Side-chain variants of a minibinder against an acyl-CoA thioester hydrolase

The target was an acyl-CoA thioester hydrolase from Bacteroidota, possibly a single domain of it.

Target sequence: MDFSEYKLSLELRIDWSDLDMYQHVNNLTFIRFLQSGRVNFWEATGLGVLYEKTNRGPMLVSTHCDFKKSLQYPGKAIVKTKLAYLKNSSFGLDHLILNENNEICAEGRDVAVCYDFNTENTYAIPEDLREIMSRY

Starting binder sequence: HARAVERREILGFDVEIVADEVESDDPDARAFDVRISLTEIADPSKRGVMRARLHRFPNGWIRLLRFHLRFDYFEAFLAAFQRAFAIVAGMS

The predicted pose of the binder on its target:
Amino acid sequence: MDFSEYKLSLELRIDWSDLDMYQHVNNLTFIRFLQSGRVNFWEATGLGVLYEKTNRGPMLVSTHCDFKKSLQYPGKAIVKTKLAYLKNSSFGLDHLILNENNEICAEGRDVAVCYDFNTENTYAIPEDLREIMSRY
Amino acid sequence: HARAVERREILGFDVEIVADEVESDDPDARAFDVRISLTEIADPSKRGVMRARLHRFPNGWIRLLRFHLRFDYFEAFLAAFQRAFAIVAGMS
């Protein structure tokens, strides 16, 4: 399968501590891997730096995940992320979690907003930020 | 159909966890819908909801099929969700 739409890629090691007592990768590990994917987007676009400077940053509104295959220890997971859509103050991210055989193990979907923590309101995505985000 | 409800305090939130057994599309597993509601104790206008579908297999393994999380209290949701696994594991 071709994953070229997903401009961001993150390789994460699966640790022994990620296993449950049944020798399966813990379900919470998948959720943390999806978090890593969205943080990777924050870092790649400068959303994280903007937050540090201005107290205006991304806020996760919702996330949805469908699980398809287990991950295996030892091994690695590959988290792919793309921008799914971009609205006035909100945007969507699509994620895939792949195993080392490039099989889809999970599919995630985020809705996030650009949020001003000082005013406690959303804000319109600035044009320069929209251009950067649109590359992904 | 089995149903469990638990209420507790987690990380500054009043938490309600509801697990309902539902019809399974896997003949080898029982299926459960979980709803987690968080209300911030210090500011009750701040609330969040998480929903998940789980399968429990005869050997005790619980597989997360999907989840949907509404709102930004991620660490509180993860702690509550871990509690929800224990609840589902214990449902008769």
């Amino acid at each position: 399968m071709d994953f070229s739409e997903y401009k961001l890629s993150l390789e994460l090691r699966i640790d022994w501590s990620d296993l449950d007592m049944y020798q399966h990768v813990n379900n919470l590990t998948f959720i943390r891997f999806l978090q890593s994917g969205r943080v990777n987007f924050w870092e790649a676009t400068g959303l994280g730096v903007l937050y540090e400077k201005t107290n205006r940053g991304p806020m996760l509104v919702s996330t949805h995940c469908d699980f398809k295959k287990s991950l295996q220890y030892p091994g690695k997971a590959i988290v792919k992320t793309k921008l799914a859509y971009l609205k006035n103050s909100s945007f969507g991210l699509d994620h895939l979690i792949l195993n080392e055989n490039n099989e889809i193990c999970a599919e995630g979907r985020d809705v996030a907003v650009c949020y001003d923590f000082n005013t406690e309101n959303t804000y319109a995505i600035p044009e320069d930020l929209r251009e950067i985000m649109s590359r992904y | 159909h089995a149903r469990a409800v638990e209420r507790r305090e987690i990380l500054g939130f009043d938490v309600e966890i509801v697990a309902d057994e539902v019809e399974s599309d896997d003949p080898d597993a029982r299926a459960f819908d979980v709803r987690i509601s968080l209300t911030e104790i210090a500011d009750p206008s701040k609330r969040g909801v998480m929903r998940a579908r789980l399968h429990r297999f005869p050997n005790g393994w619980i597989r997360l099929l999907r989840f949907h999380l509404r709102f930004d209290y991620f660490e509180a949701f993860l702690a509550a969700f871990q509690r929800a696994f224990a609840i589902v594991a214990g449902m008769s």

All structures and changes in binding described here were computational predictions, not experimental observations.

The first candidate changed binder Glu75 to Arg, at a helix position that only grazed target Arg32 and Gln35. Predicted binding was about the same, so the starting design remained the parent, the best design so far. The arginine found no lasting partner on the target, which suggested that charge here mattered little.

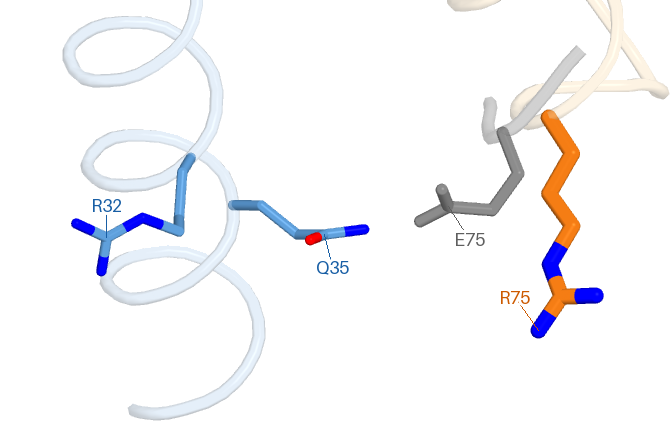
Binder Glu75 to Arg near target Arg32 and Gln35, with the old side chain gray, the new one orange and target residues blue. Dashes in these pictures mark polar contacts in a single prediction; the discussion ignores those that don't recur across predictions.

Arg63 to Asn altered the binder strand that paired with the target, at a residue that hydrogen-bonded to the backbone of target Lys68. The mutation was predicted to destabilize the complex and was dropped. The binder could no longer be placed with confidence, leaving it unclear whether that bond or some property of asparagine was responsible.

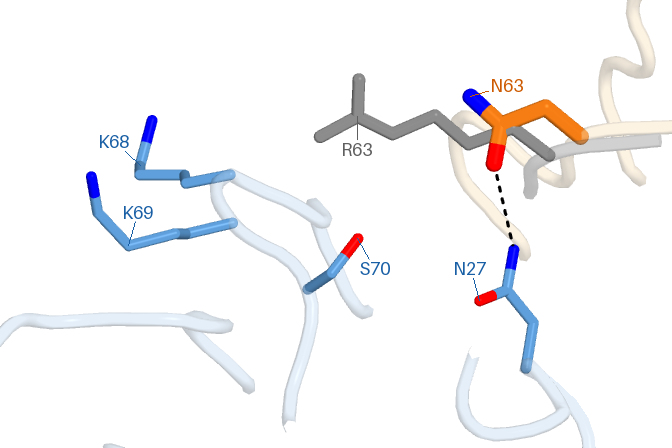
Binder Arg63 to Asn, with target Asn27, Lys68, Lys69 and Ser70.

One candidate combined Leu64 to Ile, Leu69 to Lys and Phe74 to Ser. In the parent, Leu64 lay against target Asn27, Ile31 and Phe67, Leu69 against target Thr63, and Phe74 against target Ile31 and Gln35. The combination came out behind in the prediction and gave no reliable binding geometry. Replacing hydrophobic side chains with polar ones may have cost packing, but no single mutation could be blamed.

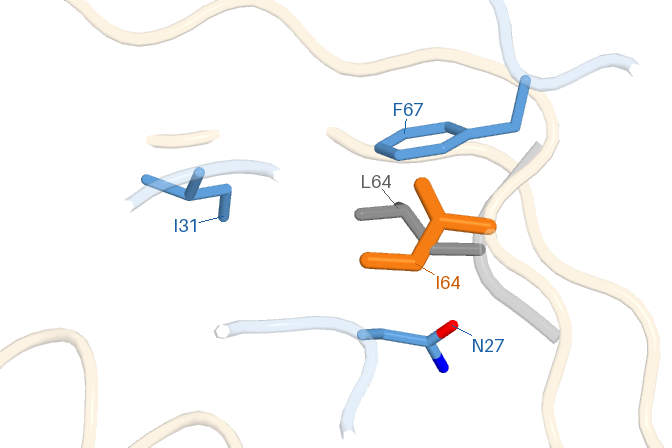
Binder Leu64 to Ile among target Asn27, Ile31 and Phe67.

Binder Leu64 to Met was tested alone. Besides its packing, the leucine took part in a backbone hydrogen bond with target Asn27. The candidate scored about level with the parent and was not kept. Methionine preserved the bond and the contacts with target Asn27, Ile31 and Phe67, as seemed reasonable for a flexible hydrophobic residue of similar size.

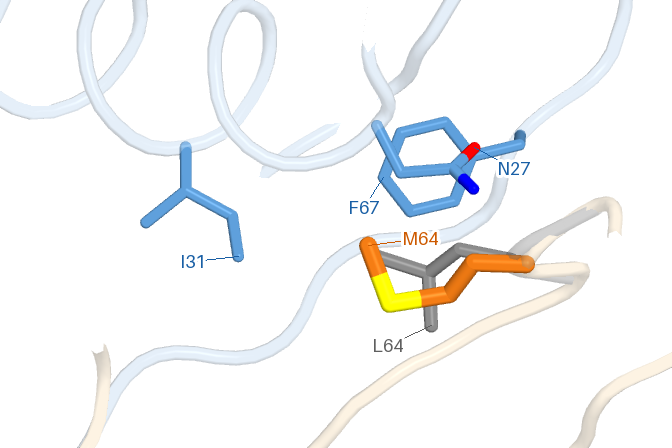
Binder Leu64 to Met beside target Asn27, Ile31 and Phe67.

Binder Phe67 to Ser replaced a strand residue that rested against target Ile31, Leu34, Thr63, Cys65 and Phe67 and paired its backbone with Cys65. This mutation was predicted to destabilize the complex severely, and the model settled on no trustworthy arrangement. Small, polar serine probably left a largely hydrophobic patch uncovered.

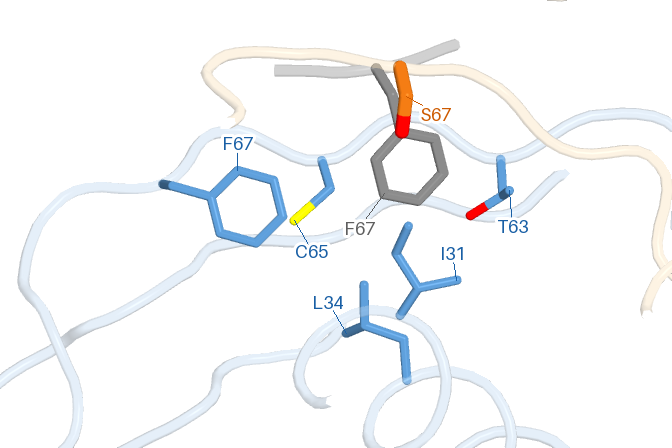
Binder Phe67 to Ser, overlaid on the parent's pose, with target Ile31, Leu34, Thr63, Cys65 and Phe67.

Farther along the binder strand, Leu69 to His changed a residue that met target Thr63 through both packing and backbone pairing. The prediction was essentially unchanged, and the parent stayed. Histidine kept both interactions. Strand pairing uses main-chain atoms, which may explain why a quite different side chain served.

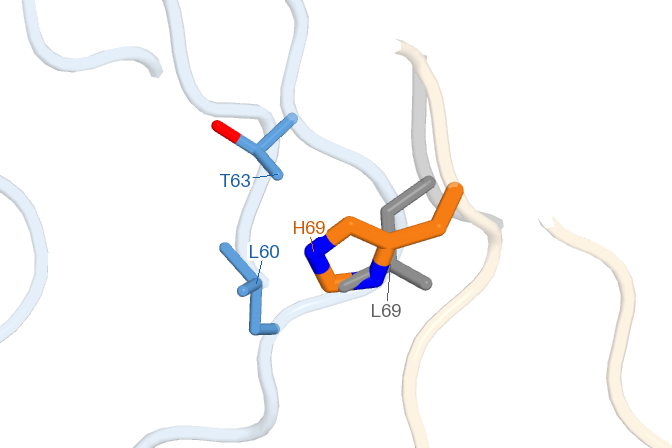
Binder Leu69 to His near target Leu60 and Thr63.

Leu65 to Tyr involved another binder strand residue, whose contact was a main-chain hydrogen bond with target Phe67. The candidate scored below the parent, and its position on the target was uncertain. The parent's contacts offered no explanation, although an aromatic ring may have been harder to accommodate than leucine.

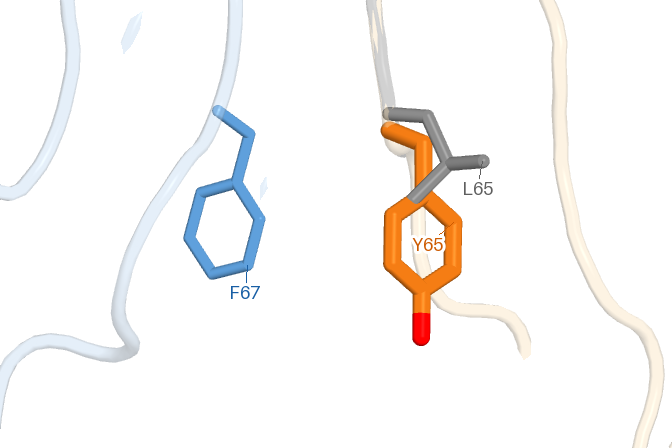
Binder Leu65 to Tyr beside target Phe67.

Gly60 to Phe added a side chain at the start of the binder strand, where glycine lightly brushed target Tyr22. The model expected this to hurt binding and produced no dependable complex. Glycine fits tight spaces and adopts backbone angles that other residues resist, and either property could have mattered.

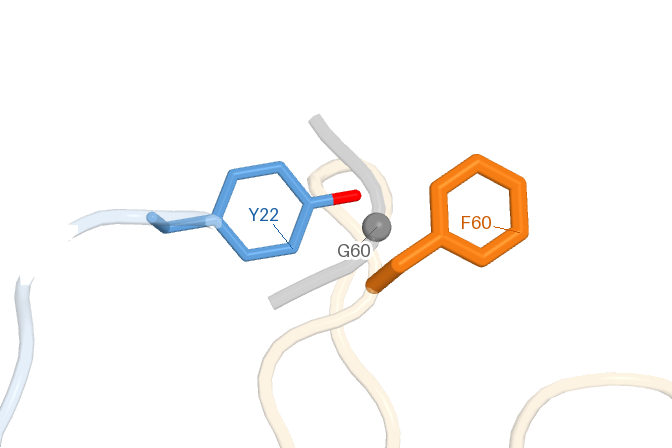
Binder Gly60 to Phe next to target Tyr22.

Binder Gly60 to Ile put a branched aliphatic group at the same spot near target Tyr22. It came out behind in the prediction, again without a well-defined placement. Setbacks with two differently shaped residues pointed to a need for little bulk or for glycine's backbone freedom.

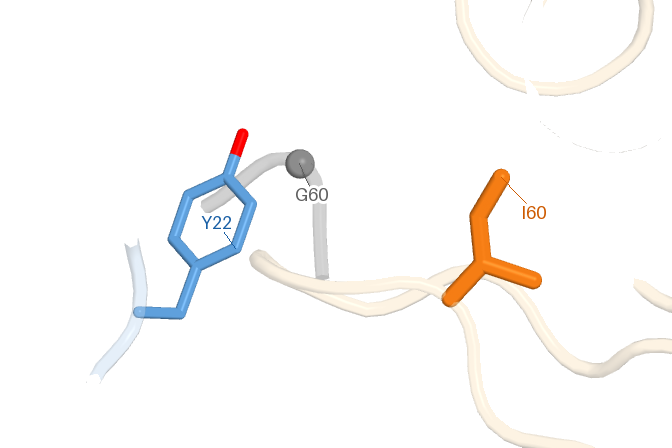
Binder Gly60 to Ile, overlaid on the parent's pose, with target Tyr22.

Arg70 to Glu reversed a charge at the far end of the binder strand, in marginal contact with target Val61 and Ser62. The mutation was predicted to stabilize the complex greatly, and the candidate became the parent. Glutamate itself touched those residues just as lightly. Elsewhere, binder Phe67 gained a backbone hydrogen bond with target His64, binder Phe74 moved from target Ile31 and Gln35 to Leu60, and binder Phe81 lost its packing with target Leu28. Reducing the positive charge of an arginine-rich strand may have helped, but the local contacts did not explain so large a gain.

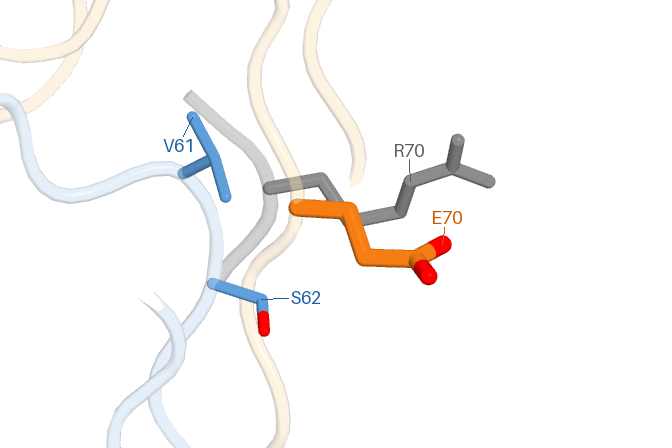
Binder Arg70 to Glu near target Val61 and Ser62.

Leu65 to Trp, Arg66 to Val and His68 to Thr were made together on the new parent. Leu65 had paired with the backbone of target Phe67, Arg66 had leaned on target Asp66, and His68 had packed and hydrogen-bonded with target His64. The candidate scored far below the parent and could not be positioned reliably. Aromatic bulk at position 65 was one suspect, given the tyrosine result, but losing the arginine or histidine could also have contributed.

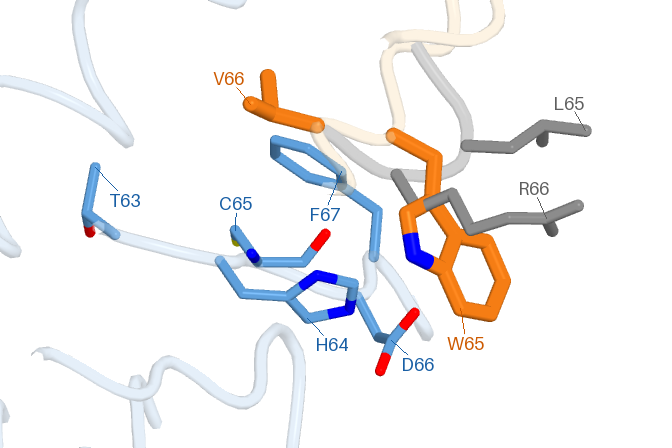
Binder Arg66 to Val and Leu65 to Trp, overlaid on the parent's pose, along target Thr63 through Phe67.

In the binder helix, Phe85 to Glu replaced a ring that by now only skimmed target Asn27. The candidate came out ahead in the prediction and was carried forward. Glutamate hydrogen-bonded to Asn27, whose amide probably suited a polar acceptor better than a phenyl ring. Binder Leu64 regained packing with target Ile31, as did binder Phe67 with target Leu34 and Thr63. Meanwhile, binder His68 lost its hold on target His64, and binder Asn59 its backbone hydrogen bond with target Tyr22.

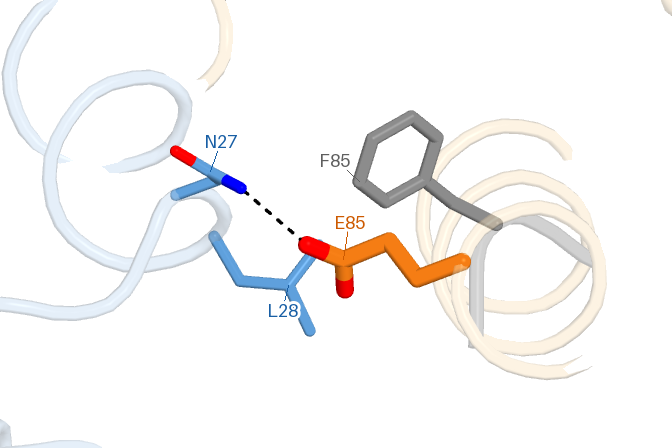
Binder Phe85 to Glu near target Asn27 and Leu28, with the old binder laid onto the new pose.

Trp61 to Thr shortened a binder strand residue that lay against target Tyr22 and His24. The mutation was expected to hurt binding and was set aside. Threonine still touched Tyr22 but not His24, and a backbone hydrogen bond to Tyr22 shifted from binder Gly60 to Asn59. The broad indole ring apparently spanned this target loop in a way threonine could not.

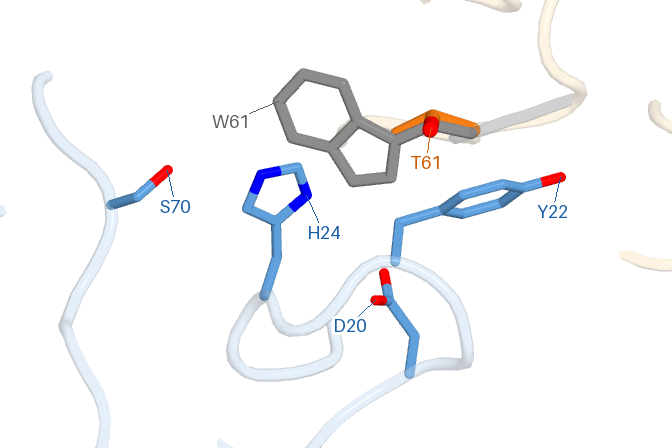
Binder Trp61 to Thr, with target Asp20, Tyr22, His24 and Ser70.

Leu65 to Ile returned to the binder residue paired with the backbone of target Phe67. It was predicted neither to help nor to hurt, and leucine was retained. The main-chain bond persisted. Set beside the tyrosine result, this suggested room for an aliphatic residue of leucine's size.

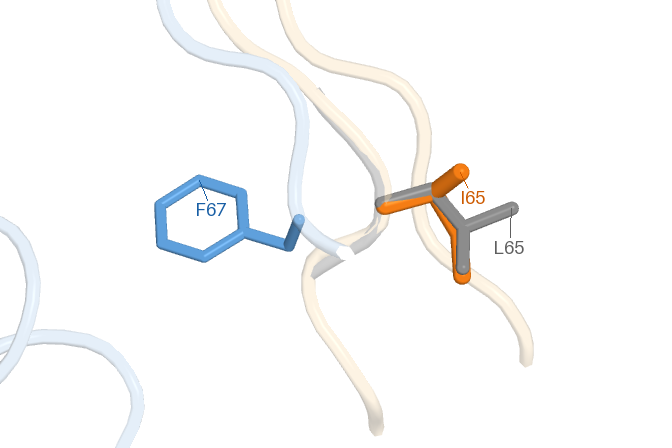
Binder Leu65 to Ile beside target Phe67.

Binder Leu69 to Phe enlarged the residue that packed and paired with target Thr63. The candidate scored on a par with the parent, which stayed in place. Phenylalanine maintained both interactions, while binder Phe67 lost its own packing with Thr63. As with histidine, a ring seemed to be tolerated without adding anything.

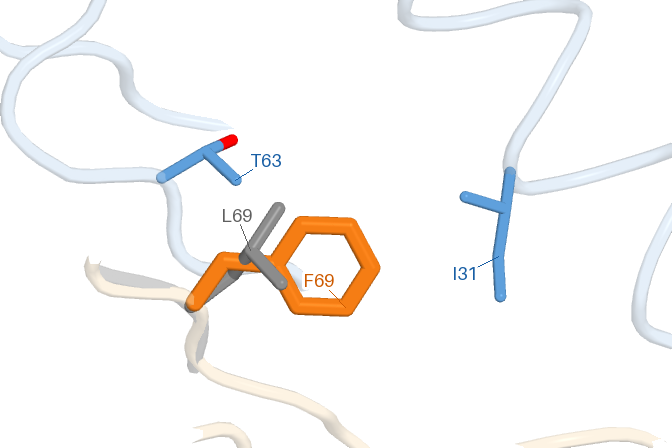
Binder Leu69 to Phe near target Ile31 and Thr63.

Phe71 to Gly removed a side chain from the loop after the binder strand, where the parent made only glancing contact with target Leu60 and Val61. The mutation was predicted to stabilize the complex and was kept. Gly71 paired with the backbone of Val61, restoring a bond present in the starting design. Binder Asp72 also settled against target Met59 and hydrogen-bonded to the backbone of target Leu60. Glycine probably let the loop approach the target strand more closely.

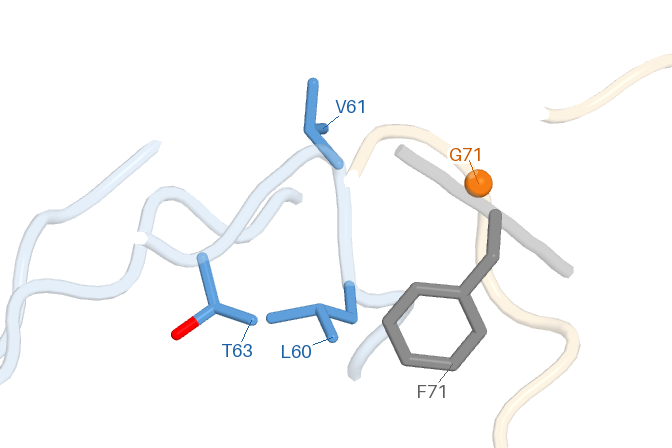
Binder Phe71 to Gly, with target Leu60, Val61 and Thr63.

Gln82 to Glu put a charge on a binder helix residue resting against target Leu28. Computed binding hardly moved, and the parent was unchanged. Glutamate kept the contact, and binder Leu78 also reached Leu28. The similar shapes of glutamine and glutamate likely counted for more than their difference in charge.

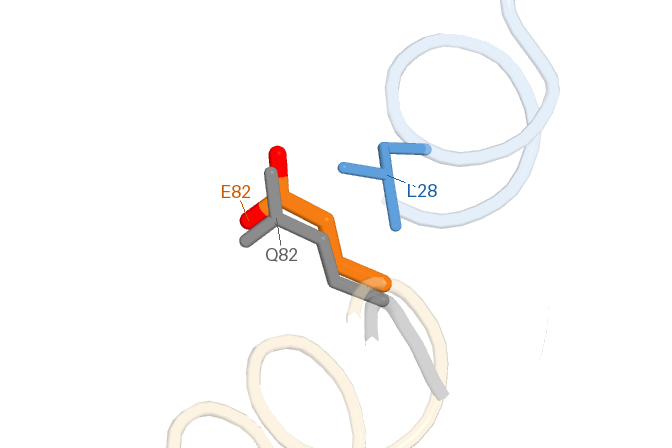
Binder Gln82 to Glu against target Leu28.

Binder Arg63 to Pro replaced the side chain that hydrogen-bonded to the backbone of target Lys68. The candidate came out about even in the prediction and was not adopted. Proline lost that bond and only brushed target Asn27, while binder Asn59 regained its backbone hydrogen bond with target Tyr22. The arginine's bond thus appeared dispensable, at least in this parent, and was a doubtful explanation for the earlier asparagine result.

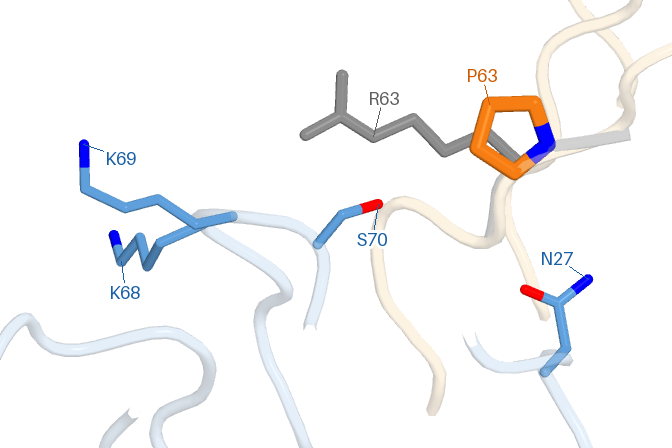
Binder Arg63 to Pro, with target Asn27, Lys68, Lys69 and Ser70.

Another candidate joined Phe67 to Met, Leu69 to Gln and Gln82 to Glu. Binder Phe67 had covered target Ile31, Leu34, Thr63, Cys65 and Phe67, with backbone hydrogen bonds to His64 and Cys65. Binder Leu69 had met target Thr63, and binder Gln82 target Leu28. Together the mutations were predicted to stabilize the complex, and all were kept.

Met67 packed against target Ile31 and Cys65 and kept the backbone pairing with Cys65, though not the bond to His64. Gln69 and Glu82 preserved their predecessors' contacts. Binder His68 gained a hydrogen bond to the backbone of target Thr63, and binder Leu78 gained packing with target Leu28. Binder Arg66 left target Asp66, and a salt bridge that binder Glu75 had acquired with target Arg32 disappeared. Glu82 alone had been neutral, so the gain probably involved Met67, Gln69 or the combination, but it could not be assigned to any one mutation.

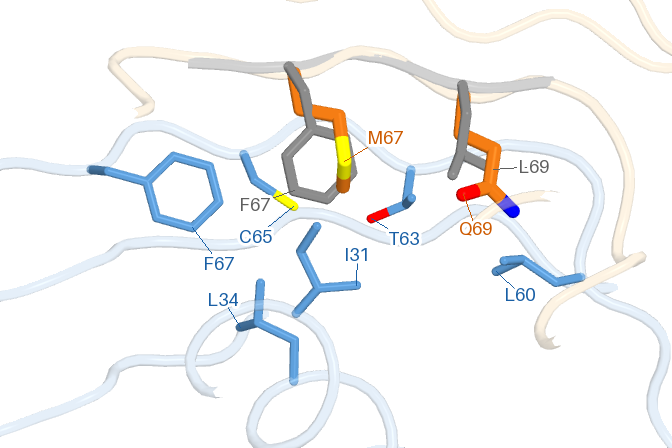
Binder Phe67 to Met and Leu69 to Gln, with target Ile31, Leu34, Leu60, Thr63, Cys65 and Phe67.

This candidate was the best overall. It carried Phe67 to Met, Leu69 to Gln, Arg70 to Glu, Phe71 to Gly, Gln82 to Glu and Phe85 to Glu, had a confidently modelled interface, and came out far ahead of the starting design in the prediction.

Final binder sequence: HARAVERREILGFDVEIVADEVESDDPDARAFDVRISLTEIADPSKRGVMRARLHRFPNGWIRLLRMHQEGDYFEAFLAAFERAEAIVAGMS

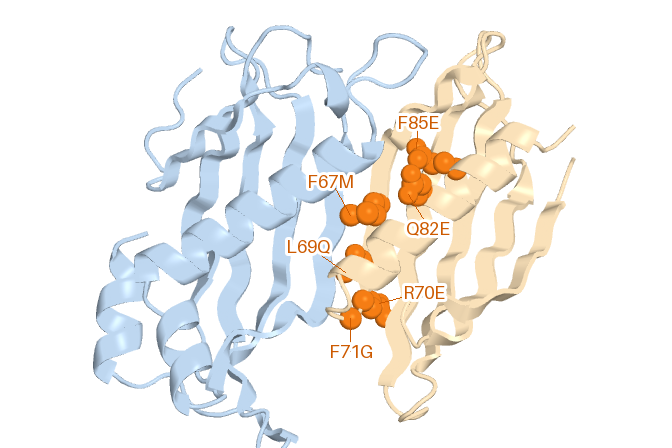
The whole final complex, with the target pale blue, the binder pale orange and side chains that differ from the start as orange spheres.

For this target, the predictions favored a binder whose backbone at positions 65, 67, 69 and 71 paired with target Phe67, Cys65, Thr63 and Val61, respectively. Beside that pairing, they favored hydrophobic cover around target Ile31: Leu or Met at binder position 64 and Phe or Met at 67, the latter methionine tested only in combination. Binder Phe74, Leu78 and Phe81 extended that cover over the target helix. At the margins, the preferred binder residues were a broad aromatic at 61 for target Tyr22 and His24, glutamate at 85 for target Asn27, glycine at 71 and, with the largest single gain, glutamate in place of arginine at 70.

Binder positions 69, 75 and 82 tolerated the single mutations tried. The predictions disfavored bulk at 60, a small side chain at 61, asparagine at 63, a large aromatic at 65 and, most strongly among single mutations, serine in place of the hydrophobic residue at 67.